# A nanobody against the helical face of a 3-oxoacyl-ACP synthase

## The site and the starting interface

The most distinctive feature of this site is a proline at the start of a helix, followed directly by a leucine: a compact nonpolar step on an otherwise mixed surface of helices and loops. The target is 3-oxoacyl-ACP synthase from unclassified *Limnohabitans*, and the sequence shown may be a single domain of it. The binder is a nanobody. All structures and effects described here are computed by a prediction model, and no experiment has confirmed them.

Target sequence: MADVLPYLACGEESAVYAFTGRLQSALPADAAQVLQRIADDEQGHANLIAAIQAELPAAGISISPLRLAQFFRRIEAATPAEHLARVAALDWAVCKLLQPLLRIGGPVSQAPLLHSAMCDLRQDEARHVRLARGLAQQMGFSATQQTAINLDMQQRLQRLMQPVHAALQRLRGQ

Starting nanobody sequence: DVQLVESGGGLVQPGGSLRLSCAASESFFSISMFAWYRQGPGEQRELVAVITAKGTTDYADSVKGRFTISRDNAKNMVYLLMSNLRPEDTAVYYCNRVAFSPWGQGTQVTVSS

This is the structural model for those sequences.
């Protein structure tokens, strides 16, 4: 977990970016309030991961802020609807990444406080996927379009996470 | 919307230094990742420096060792200290969040003998 948590923390910080700024100003006030609540949740997740990291050994692999910045720049969309669809796809890809790591009997489950915290994060991410997808759908983004964006985002996330691939494989149950 | 205002550009001789400033006026500053970009005449905008919320920095190879990005969370300011400037550093410089924010006006840096 020590090598993977820095990437998850950067993911949580980046989710705050995805839900703030441009999208809030382009949407009705009630939709903007939903996105603000999501951004607040992502801030709480980043704080929680930081507290957990303080209890763990230092990571052996450093984060590349330049690669992270390029990743988010490349996924920025021209329209609010497409942007929401991409946010939903990113959160969905994170949920898919986390699911096998949090299984009962896996290495993460051997640390009950860490496991419980990570399960709560995944549940919040899943709720955020439903909310962002719902808004994108209301703005005209079809399920077929969303599926294509989901798969593309999963591949992009896998490329971003490549430096910690071995750590991820060990946590999955190897 | 995030409102970002760049300043500090100007005309400087090769080998000179400038410090660019970026003022942000929004509640998410301390948790945001910021970057400096530049766009030269007839070129695409390129990422030159980035700083995370925790203060970790990274740089494009073309500016590594010459440019320093920093932040002041108390003042909501992001800075770019540019040293040993070269004519190829001539560009409009933009400060922005890493993604999902509109571009500001930028600040012109001209390096000319």
């Amino acid at each position: 977990m020590a090598d993977v948590l820095p990437y998850l923390a950067c993911g949580e910080e980046s989710a705050v970016y995805a839900f703030t700024g441009r999208l809030q100003s382009a949407l009705p006030a009630d939709a903007a309030q939903v996105l603000q609540r999501i951004a607040d949740d992502e801030q709480g997740h980043a704080n929680l991961i930081a507290a957990i990291q303080a209890e763990l050994p230092a990571a052996g692999i450093s984060i590349s802020p330049l690669r992270l910045a390029q990743f988010f720049r490349r996924i920025e969309a021209a329209t609010p609807a497409e942007h929401l669809a991409r946010v939903a796809a990113l959160d969905w890809a994170v949920c898919k990444l986390l699911q096998p790591l949090l299984r009962i009997g896996g290495p993460v489950s051997q640390a009950p406080l860490l496991h419980s915290a990570m399960c709560d994060l995944r549940q919040d991410e899943a709720r955020h996927v439903r909310l962002a997808r719902g808004l994108a759908q209301q703005m005209g983004f079809s399920a077929t379009q969303q599926t294509a964006i989901n798969l593309d985002m999963q591949q992009r996330l896998q490329r971003l996470m490549q430096p910690v691939h071995a750590a991820l494989q060990r946590l999955r149950g190897q | 919307d995030v409102q970002l205002v760049e300043s500090g550009g100007g005309l400087v001789q090769p080998g000179g230094s400038l410090r660019l400033s970026c003022a942000a006026s929004e509640s998410f500053f301390s948790i945001s990742m910021f970057a400096w970009y530049r766009q030269g005449p007839g070129e695409q905008r390129e990422l030159v420096a980035v700083i995370t919320a925790k203060g970790t920095t990274d740089y494009a190879d073309s500016v590594k060792g010459r440019f320093t990005i920093s932040r002041d969370n108390a003042k909501n300011m992001v800075y770019l200290l540019m040293s040993n400037l070269r004519p190829e550093d001539t560009a409009v410089y933009y400060c922005n969040r890493v993604a999902f924010s509109p571009w500001g006006q930028g600040t012109q840096v001209t390096v000319s003998s």

Both chains are numbered sequentially, so the nanobody positions do not follow an antibody numbering scheme. The step is target Pro65 and Leu66. In the starting design, binder residues Val50, Thr52, Thr56 and Asp58 of CDR2 lie against it, and Asp58 also hydrogen-bonds to the backbone of Leu66. CDR1 covers target residues around Val16, Tyr17 and Thr20. In CDR3, Val98 sits on target Ala69 and Phe72, while Phe100 reaches Ala18, Ile75, Glu76 and His83. Each design below modifies the template, which is the best-ranked design so far.

## CDR1 and CDR3 against the helices

The first design carries F28W+A99G. In the template, Phe28 of CDR1 contacts target Thr20 and Ala39, and Ala99 of CDR3 contacts Phe72. When introduced into this binder, F28W+A99G is predicted to improve binding to the target, and the design becomes the template. Trp28 now lies against Val16 and Tyr17, while Gly99 is only marginally in contact. The larger aromatic surface of tryptophan probably helps, although the pair does not separate the two effects.

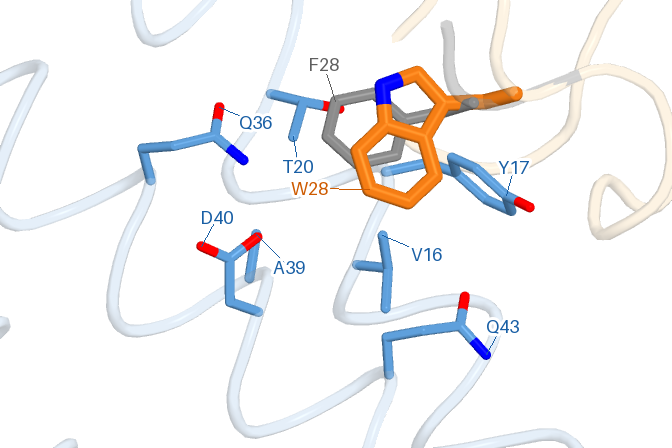
Close-up of F28W, with the old side chain in gray, the new one in orange and target residues including Val16, Tyr17, Thr20 and Ala39 in blue. Dashes in these pictures mark polar contacts in a single prediction; a bond that most other predictions lack is treated as absent in the text.

The next design carries V98K. Val98 rests on target Ala69 and Phe72. The predicted binding call for V98K is strongly weakened relative to the template, which is kept. The model gives no reliable placement for the variant, so there are no new contacts to read. A charged lysine is probably a poor replacement for a small nonpolar side chain on this surface.

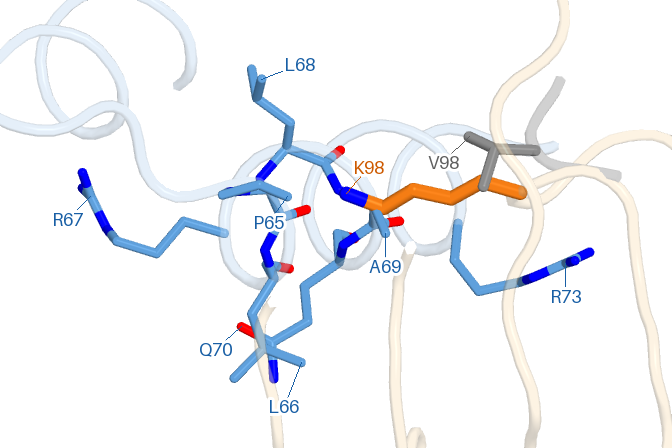
Close-up of V98K, laid onto the earlier design's pose, with target residues including Leu66, Ala69, Gln70 and Arg73.

V98M+G99W changes two neighbours in CDR3: Val98, on Ala69 and Phe72, and Gly99, which has only slight contact with Ser14, Tyr17 and Glu76. The predicted outcome of V98M+G99W is a loss of binding to the target, and the template stands. Met98 keeps Ala69 but not Phe72. Trp99 reaches Ala18, Glu76 and His83, and binder Lys54 gains a salt bridge with Glu13, while Leu47 loses Gln70. Added bulk may be poorly accommodated here, but the pair leaves the responsible mutation open.

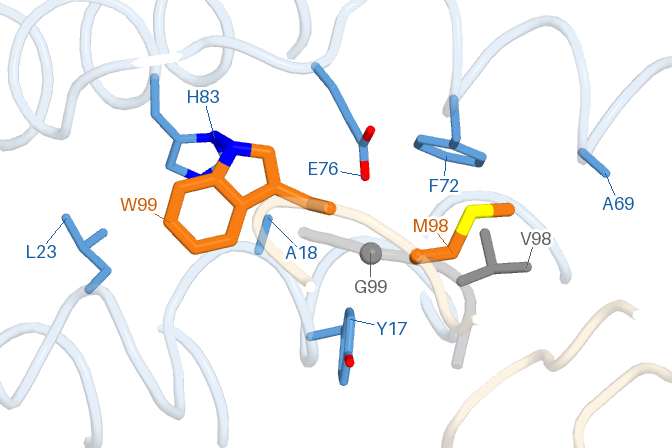
Close-up of G99W and V98M, with target residues including Ala18, Ala69, Phe72, Glu76 and His83.

## CDR2 at the proline step, and the CDR3 tip

D58S+F100R alters both loops. Asp58 hydrogen-bonds to target Ser64 and to the backbone of Leu66, and it lies against Pro65 and Leu66. Phe100 contacts Arg22, Leu23 and His83, and its own backbone hydrogen-bonds to Glu76. Introduced into the binder, D58S+F100R gives a predicted affinity that is severely compromised, so the template is retained. Neither new residue is placed with confidence. The pair removes an acidic group and sets a positive charge near Arg22; either change could contribute.

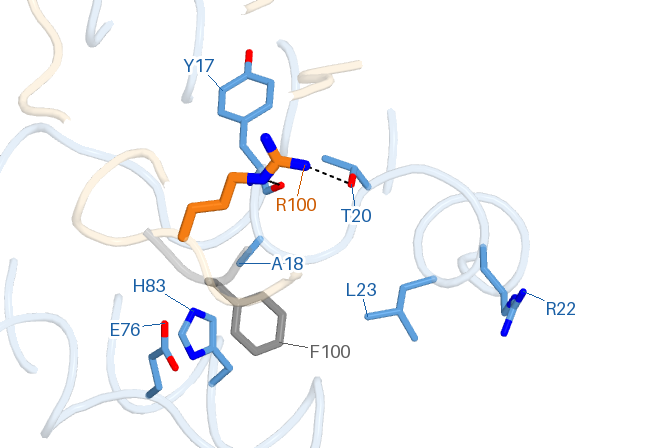
Close-up of F100R, with target residues including Arg22, Leu23, Glu76 and His83.

T52I+Y59R stays within CDR2. Thr52 contacts target Pro65, and Tyr59 only grazes Leu66. Incorporating T52I+Y59R is predicted to leave affinity essentially unaltered, and the template does not change. Ile52 keeps the contact with Pro65, and Arg59 remains at the margin, which plausibly accounts for the small effect. Asp58 loses its bond to the Leu66 backbone and Val98 loses Phe72, and the contacts do not explain why these losses carry no visible cost.

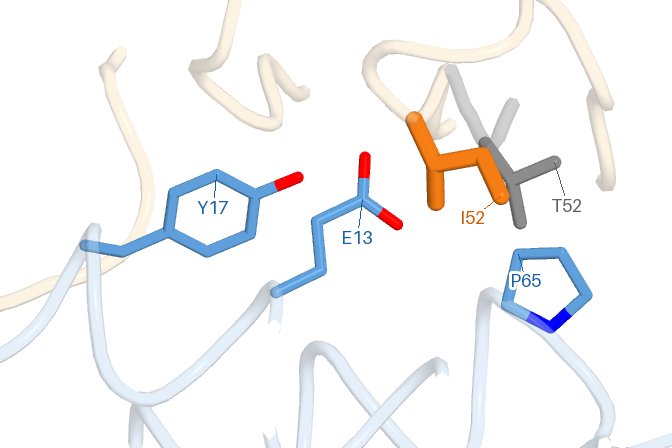
Close-up of T52I, with target residues Glu13, Tyr17 and Pro65.

T52D returns to the same threonine and its contact with Pro65. What happens to predicted binding with T52D is that it goes down, and the template is kept. Asp52 has only a faint contact with Pro65. Elsewhere Met33 gains Pro65 and Phe100 gains Ile75 and Val87, but Leu47 loses Gln70, Asp58 loses the Leu66 backbone and Phe100 loses Arg22. A negative charge probably suits the nonpolar proline less well than threonine or isoleucine does.

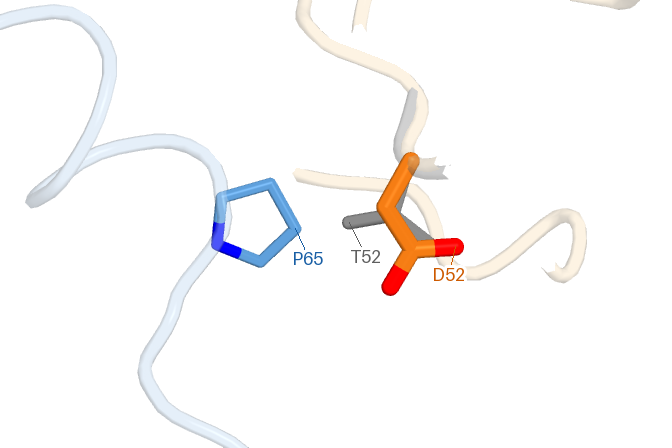
Close-up of T52D, with the old binder laid onto the new pose, beside target Pro65.

G99V tests the CDR3 glycine alone, where the template makes only slight contact with Ser14, Tyr17 and Glu76. When introduced into this binder, G99V is predicted to impair binding to the target, so the template stands. Val99 does touch Ser14, Tyr17 and Phe72, while Leu47 loses Gln70. More local contact does not bring a better prediction; the added side-chain bulk may be unwelcome.

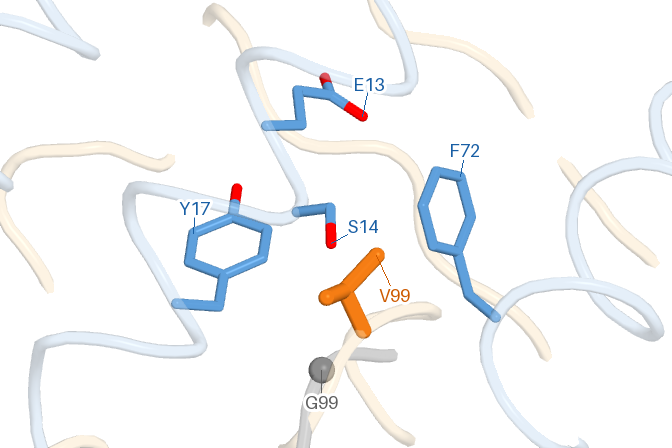
Close-up of G99V, with target residues Glu13, Ser14, Tyr17 and Phe72.

D58F replaces the acid that hydrogen-bonds to Ser64 and the Leu66 backbone while lying against Pro65 and Leu66. The predicted binding call for D58F is greatly weakened relative to the template, which remains in place. The model finds no dependable position for the variant. Phenylalanine is nonpolar and cannot supply the side-chain hydrogen bonds of aspartate, which is the likely reason.

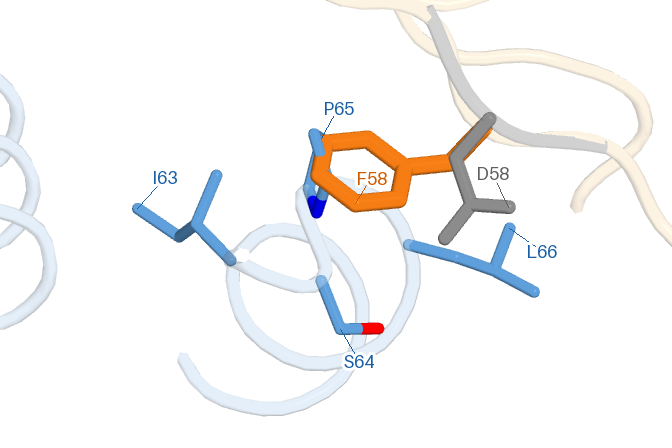
Close-up of D58F, laid onto the earlier design's pose, with target residues Ile63, Ser64, Pro65 and Leu66.

## Both loops, from Arg73 to His83

A53G+F100P combines CDR2 and CDR3. Ala53 has slight contact with target Glu13; Phe100 contacts Arg22, Leu23 and His83, with its backbone bonded to Glu76. The predicted outcome of A53G+F100P is a loss of binding to the target, and the template is unchanged. Gly53 stays near Glu13, whereas Pro100 contacts only Glu76. Met33 gains Pro65 and Leu47 loses Gln70. The loss of phenylalanine's aromatic surface is a plausible cause, though the mutations are not tested separately.

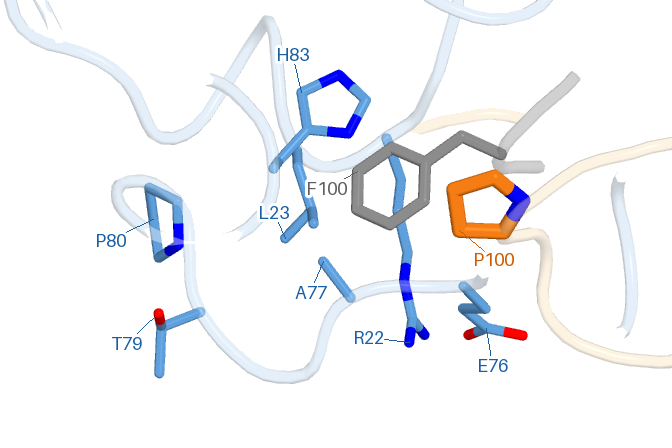
Close-up of F100P, with target residues including Arg22, Leu23, Glu76 and His83.

D58Y+N96W again alters Asp58, with its hydrogen bonds to Ser64 and the Leu66 backbone, and also Asn96 of CDR3, which hydrogen-bonds to target Arg73. Introduced into the binder, D58Y+N96W gives a predicted affinity that is badly compromised, and the template is retained. No trustworthy placement emerges for either residue. Tyrosine lacks the acidic group of aspartate, which may matter, but the design cannot apportion the loss.

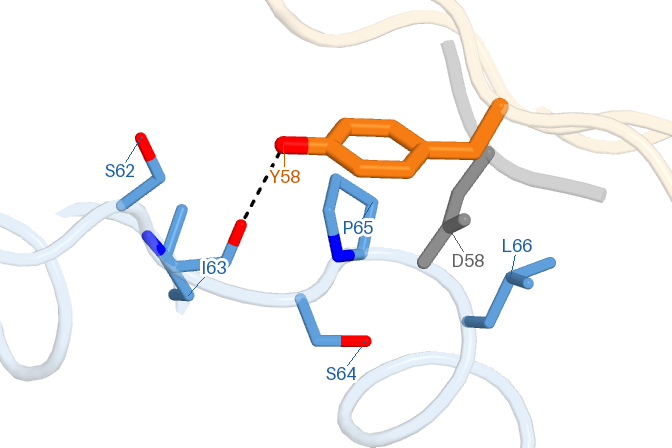
Close-up of D58Y, with target residues including Ser64, Pro65 and Leu66.

K54E+D58N changes two charged CDR2 residues. Lys54 is only loosely in contact with target Gln53, while Asp58 makes the hydrogen bonds already described. Incorporating K54E+D58N is predicted to reduce affinity sharply, so the template stands. The model again offers no firm placement. Asparagine is close to aspartate in size but carries no charge, so loss of the acid is a reasonable suspect; the charge reversal at position 54 remains another.

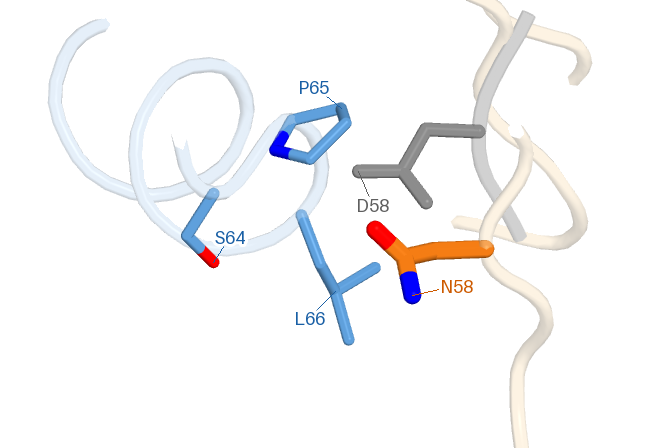
Close-up of D58N, with target residues Ser64, Pro65 and Leu66.

N96W+F100W puts two tryptophans in CDR3. Asn96 hydrogen-bonds to Arg73; Phe100 contacts Arg22, Leu23 and His83, with its backbone bonded to Glu76. What happens to predicted binding with N96W+F100W is that it goes up, and this design becomes the template. Trp96 lies on Ala69 and Arg73. Trp100 keeps the earlier contacts, adds Ala26, Thr79 and Pro80, and hydrogen-bonds to the backbone of Ala77. Met33 also gains Tyr17 and Pro65. Greater aromatic surface probably helps, but the two tryptophans share the credit.

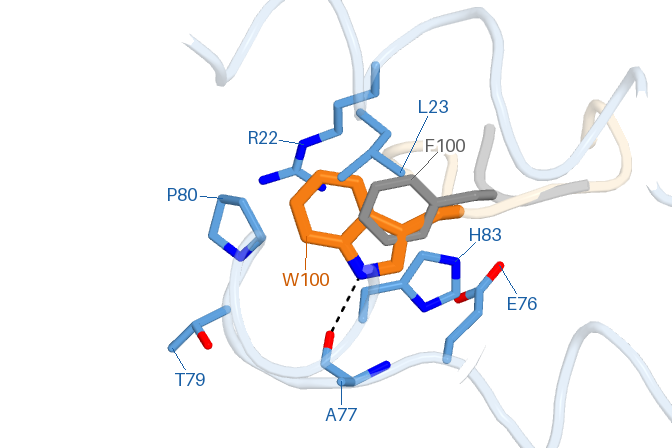
Close-up of F100W, with target residues including Arg22, Glu76, Ala77, Pro80 and His83.

## The CDR3 rim and its neighbours

Y59F+W100N modifies the new template. Tyr59 only grazes Leu66, while Trp100 spans target residues from Arg22 to His83 and hydrogen-bonds to the Ala77 backbone. When introduced into this binder, Y59F+W100N is predicted to impair binding to the target, and the template is kept. Phe59 stays marginal; Asn100 contacts only His83. The small polar side chain probably cannot replace the broad aromatic surface of tryptophan.

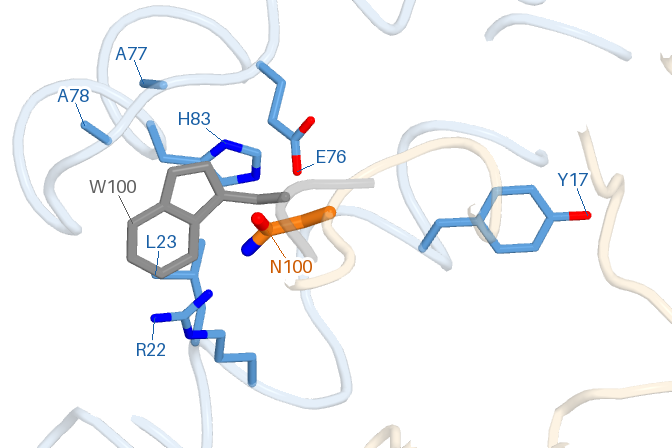
Close-up of W100N, with target residues including Arg22, Leu23, Glu76, Ala77 and His83.

D58E+R97N alters Asp58, which contacts Pro65 and Leu66 and bonds to the Leu66 backbone, and Arg97 of CDR3, which hydrogen-bonds to target Thr20. The predicted binding call for D58E+R97N is unchanged relative to the template, which carries forward as it is. Glu58 preserves the acid's contacts and adds a hydrogen bond to Ser64; Asn97 bonds instead to the backbone of Arg22. Retained acidity at 58 and hydrogen-bonding ability at 97 plausibly explain the neutral result.

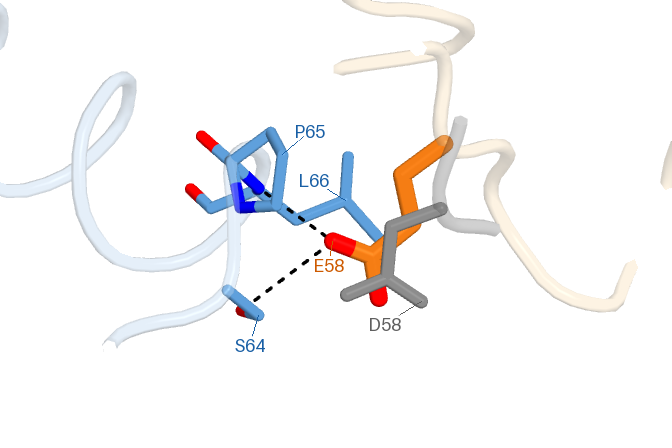
Close-up of D58E, with target residues Ser64, Pro65 and Leu66.

I31W+V98F enlarges two nonpolar residues. Ile31 of CDR1 contacts target Val16, and Val98 contacts Tyr17, Ala69 and Phe72. The predicted outcome of I31W+V98F is a large loss of binding to the target, and the template stands. Trp31 shifts to Gln43, and Phe98 keeps only Ala69. Trp28 loses Gly21, Met33 loses Pro65 and Leu47 loses Gln70. The larger rings may fit poorly where compact side chains sit, but the separate contributions are unknown.

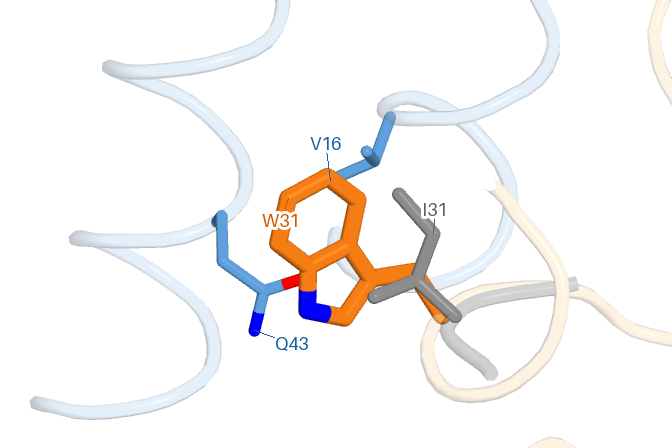
Close-up of I31W, with target residues Val16 and Gln43.

S101K changes a CDR3 serine that has only slight contact with target Arg22 and Glu76. Introduced into the binder, S101K gives a predicted affinity that is improved, and the design becomes the template. Lys101 hydrogen-bonds to the backbone of Ala78, and Trp96 gains Phe72, while Val50 loses Ala69 and the backbone of Trp100 loses its bond to Glu76. The longer polar side chain probably helps by reaching the loop.

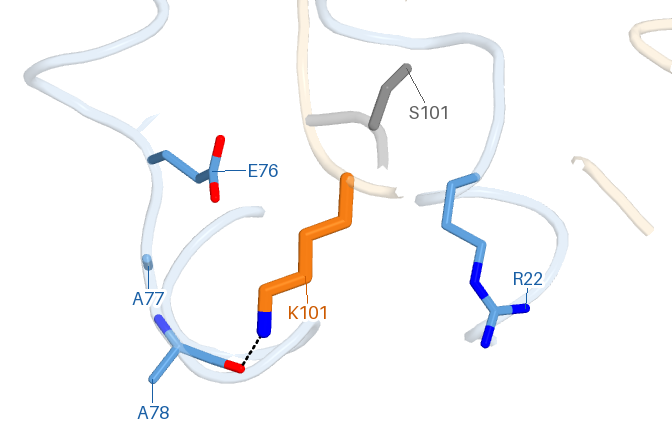
Close-up of S101K, with target residues Arg22, Glu76, Ala77 and Ala78.

## CDR1 and CDR3 around Thr20

W28G removes the CDR1 tryptophan, which in the current template lies against target Thr20, Gly21 and Gln24 and hydrogen-bonds to Gln36. Incorporating W28G is predicted to reduce affinity, so the template is retained. Gly28 makes no lasting contact with the target. Lys54 gains Glu13 and Val50 gains Ala69, but Met33 loses Pro65. Loss of the aromatic side chain is the likely reason, as this is the only mutation.

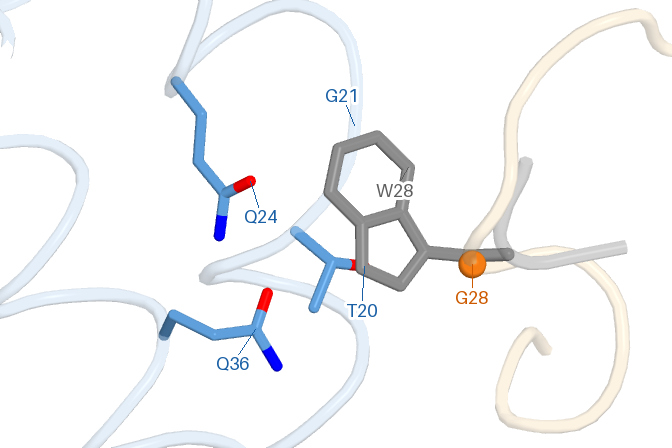
Close-up of W28G, with target residues Thr20, Gly21, Gln24 and Gln36.

Y59H+R97I pairs the marginal Tyr59, near Leu66, with Arg97, which contacts Thr20 and hydrogen-bonds to it and to the backbones of Tyr17 and Thr20. What happens to predicted binding with Y59H+R97I is that it goes down steeply, and the template remains. His59 is still marginal, and Ile97 has no stable contact with the target. Trp28 loses its bond to Gln36 and Asp58 its bond to the Leu66 backbone. Isoleucine's inability to form side-chain hydrogen bonds probably contributes.

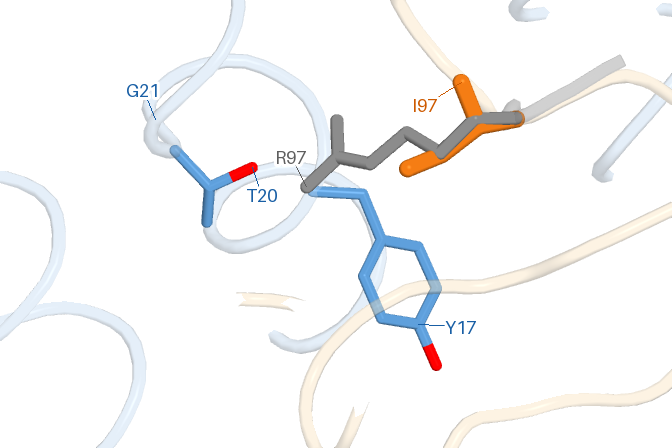
Close-up of R97I, with target residues Tyr17, Thr20 and Gly21.

## The complete interface

The best-ranked design is the template containing F28W, N96W, A99G, F100W and S101K, and it is predicted to bind far better than the starting nanobody.

Best-ranked nanobody sequence: DVQLVESGGGLVQPGGSLRLSCAASESWFSISMFAWYRQGPGEQRELVAVITAKGTTDYADSVKGRFTISRDNAKNMVYLLMSNLRPEDTAVYYCWRVGWKPWGQGTQVTVSS

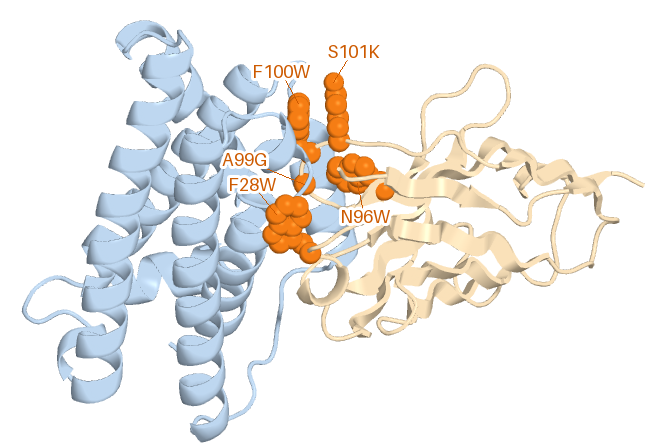
The whole final complex, with the target in pale blue, the binder in pale orange and the side chains that differ from the start as orange spheres.

## What this target wants from a binder

At the Pro65–Leu66 step, the predictions favor an acidic side chain at binder position 58. Phenylalanine alone is strongly disfavored there, and serine, tyrosine and asparagine appear only in pairs that also fall far behind, while glutamate is tolerated alongside R97N. Position 52 needs a side chain compatible with proline: threonine serves, isoleucine is tolerated in a pair, and aspartate is best avoided.

Around Thr20, the predictions favor tryptophan at position 28, since removing it alone weakens the result. Position 97 seems to need hydrogen-bonding ability, from arginine or perhaps asparagine, though both of its variants are tested in pairs.

In CDR3, position 100 favors a large aromatic side chain over the groove between Arg22 and His83; arginine, proline and asparagine all occur in weakened designs, each with a second mutation. Tryptophan at 96 is supported only together with F100W. Position 98 favors compact valine and disfavors lysine, with methionine and phenylalanine less certain because they are paired. Glycine suits position 99 better than valine, and lysine at 101 is favored for its reach to the Ala78 backbone. Tyr59 seems peripheral, and added contact is not by itself a reliable guide, as G99V shows.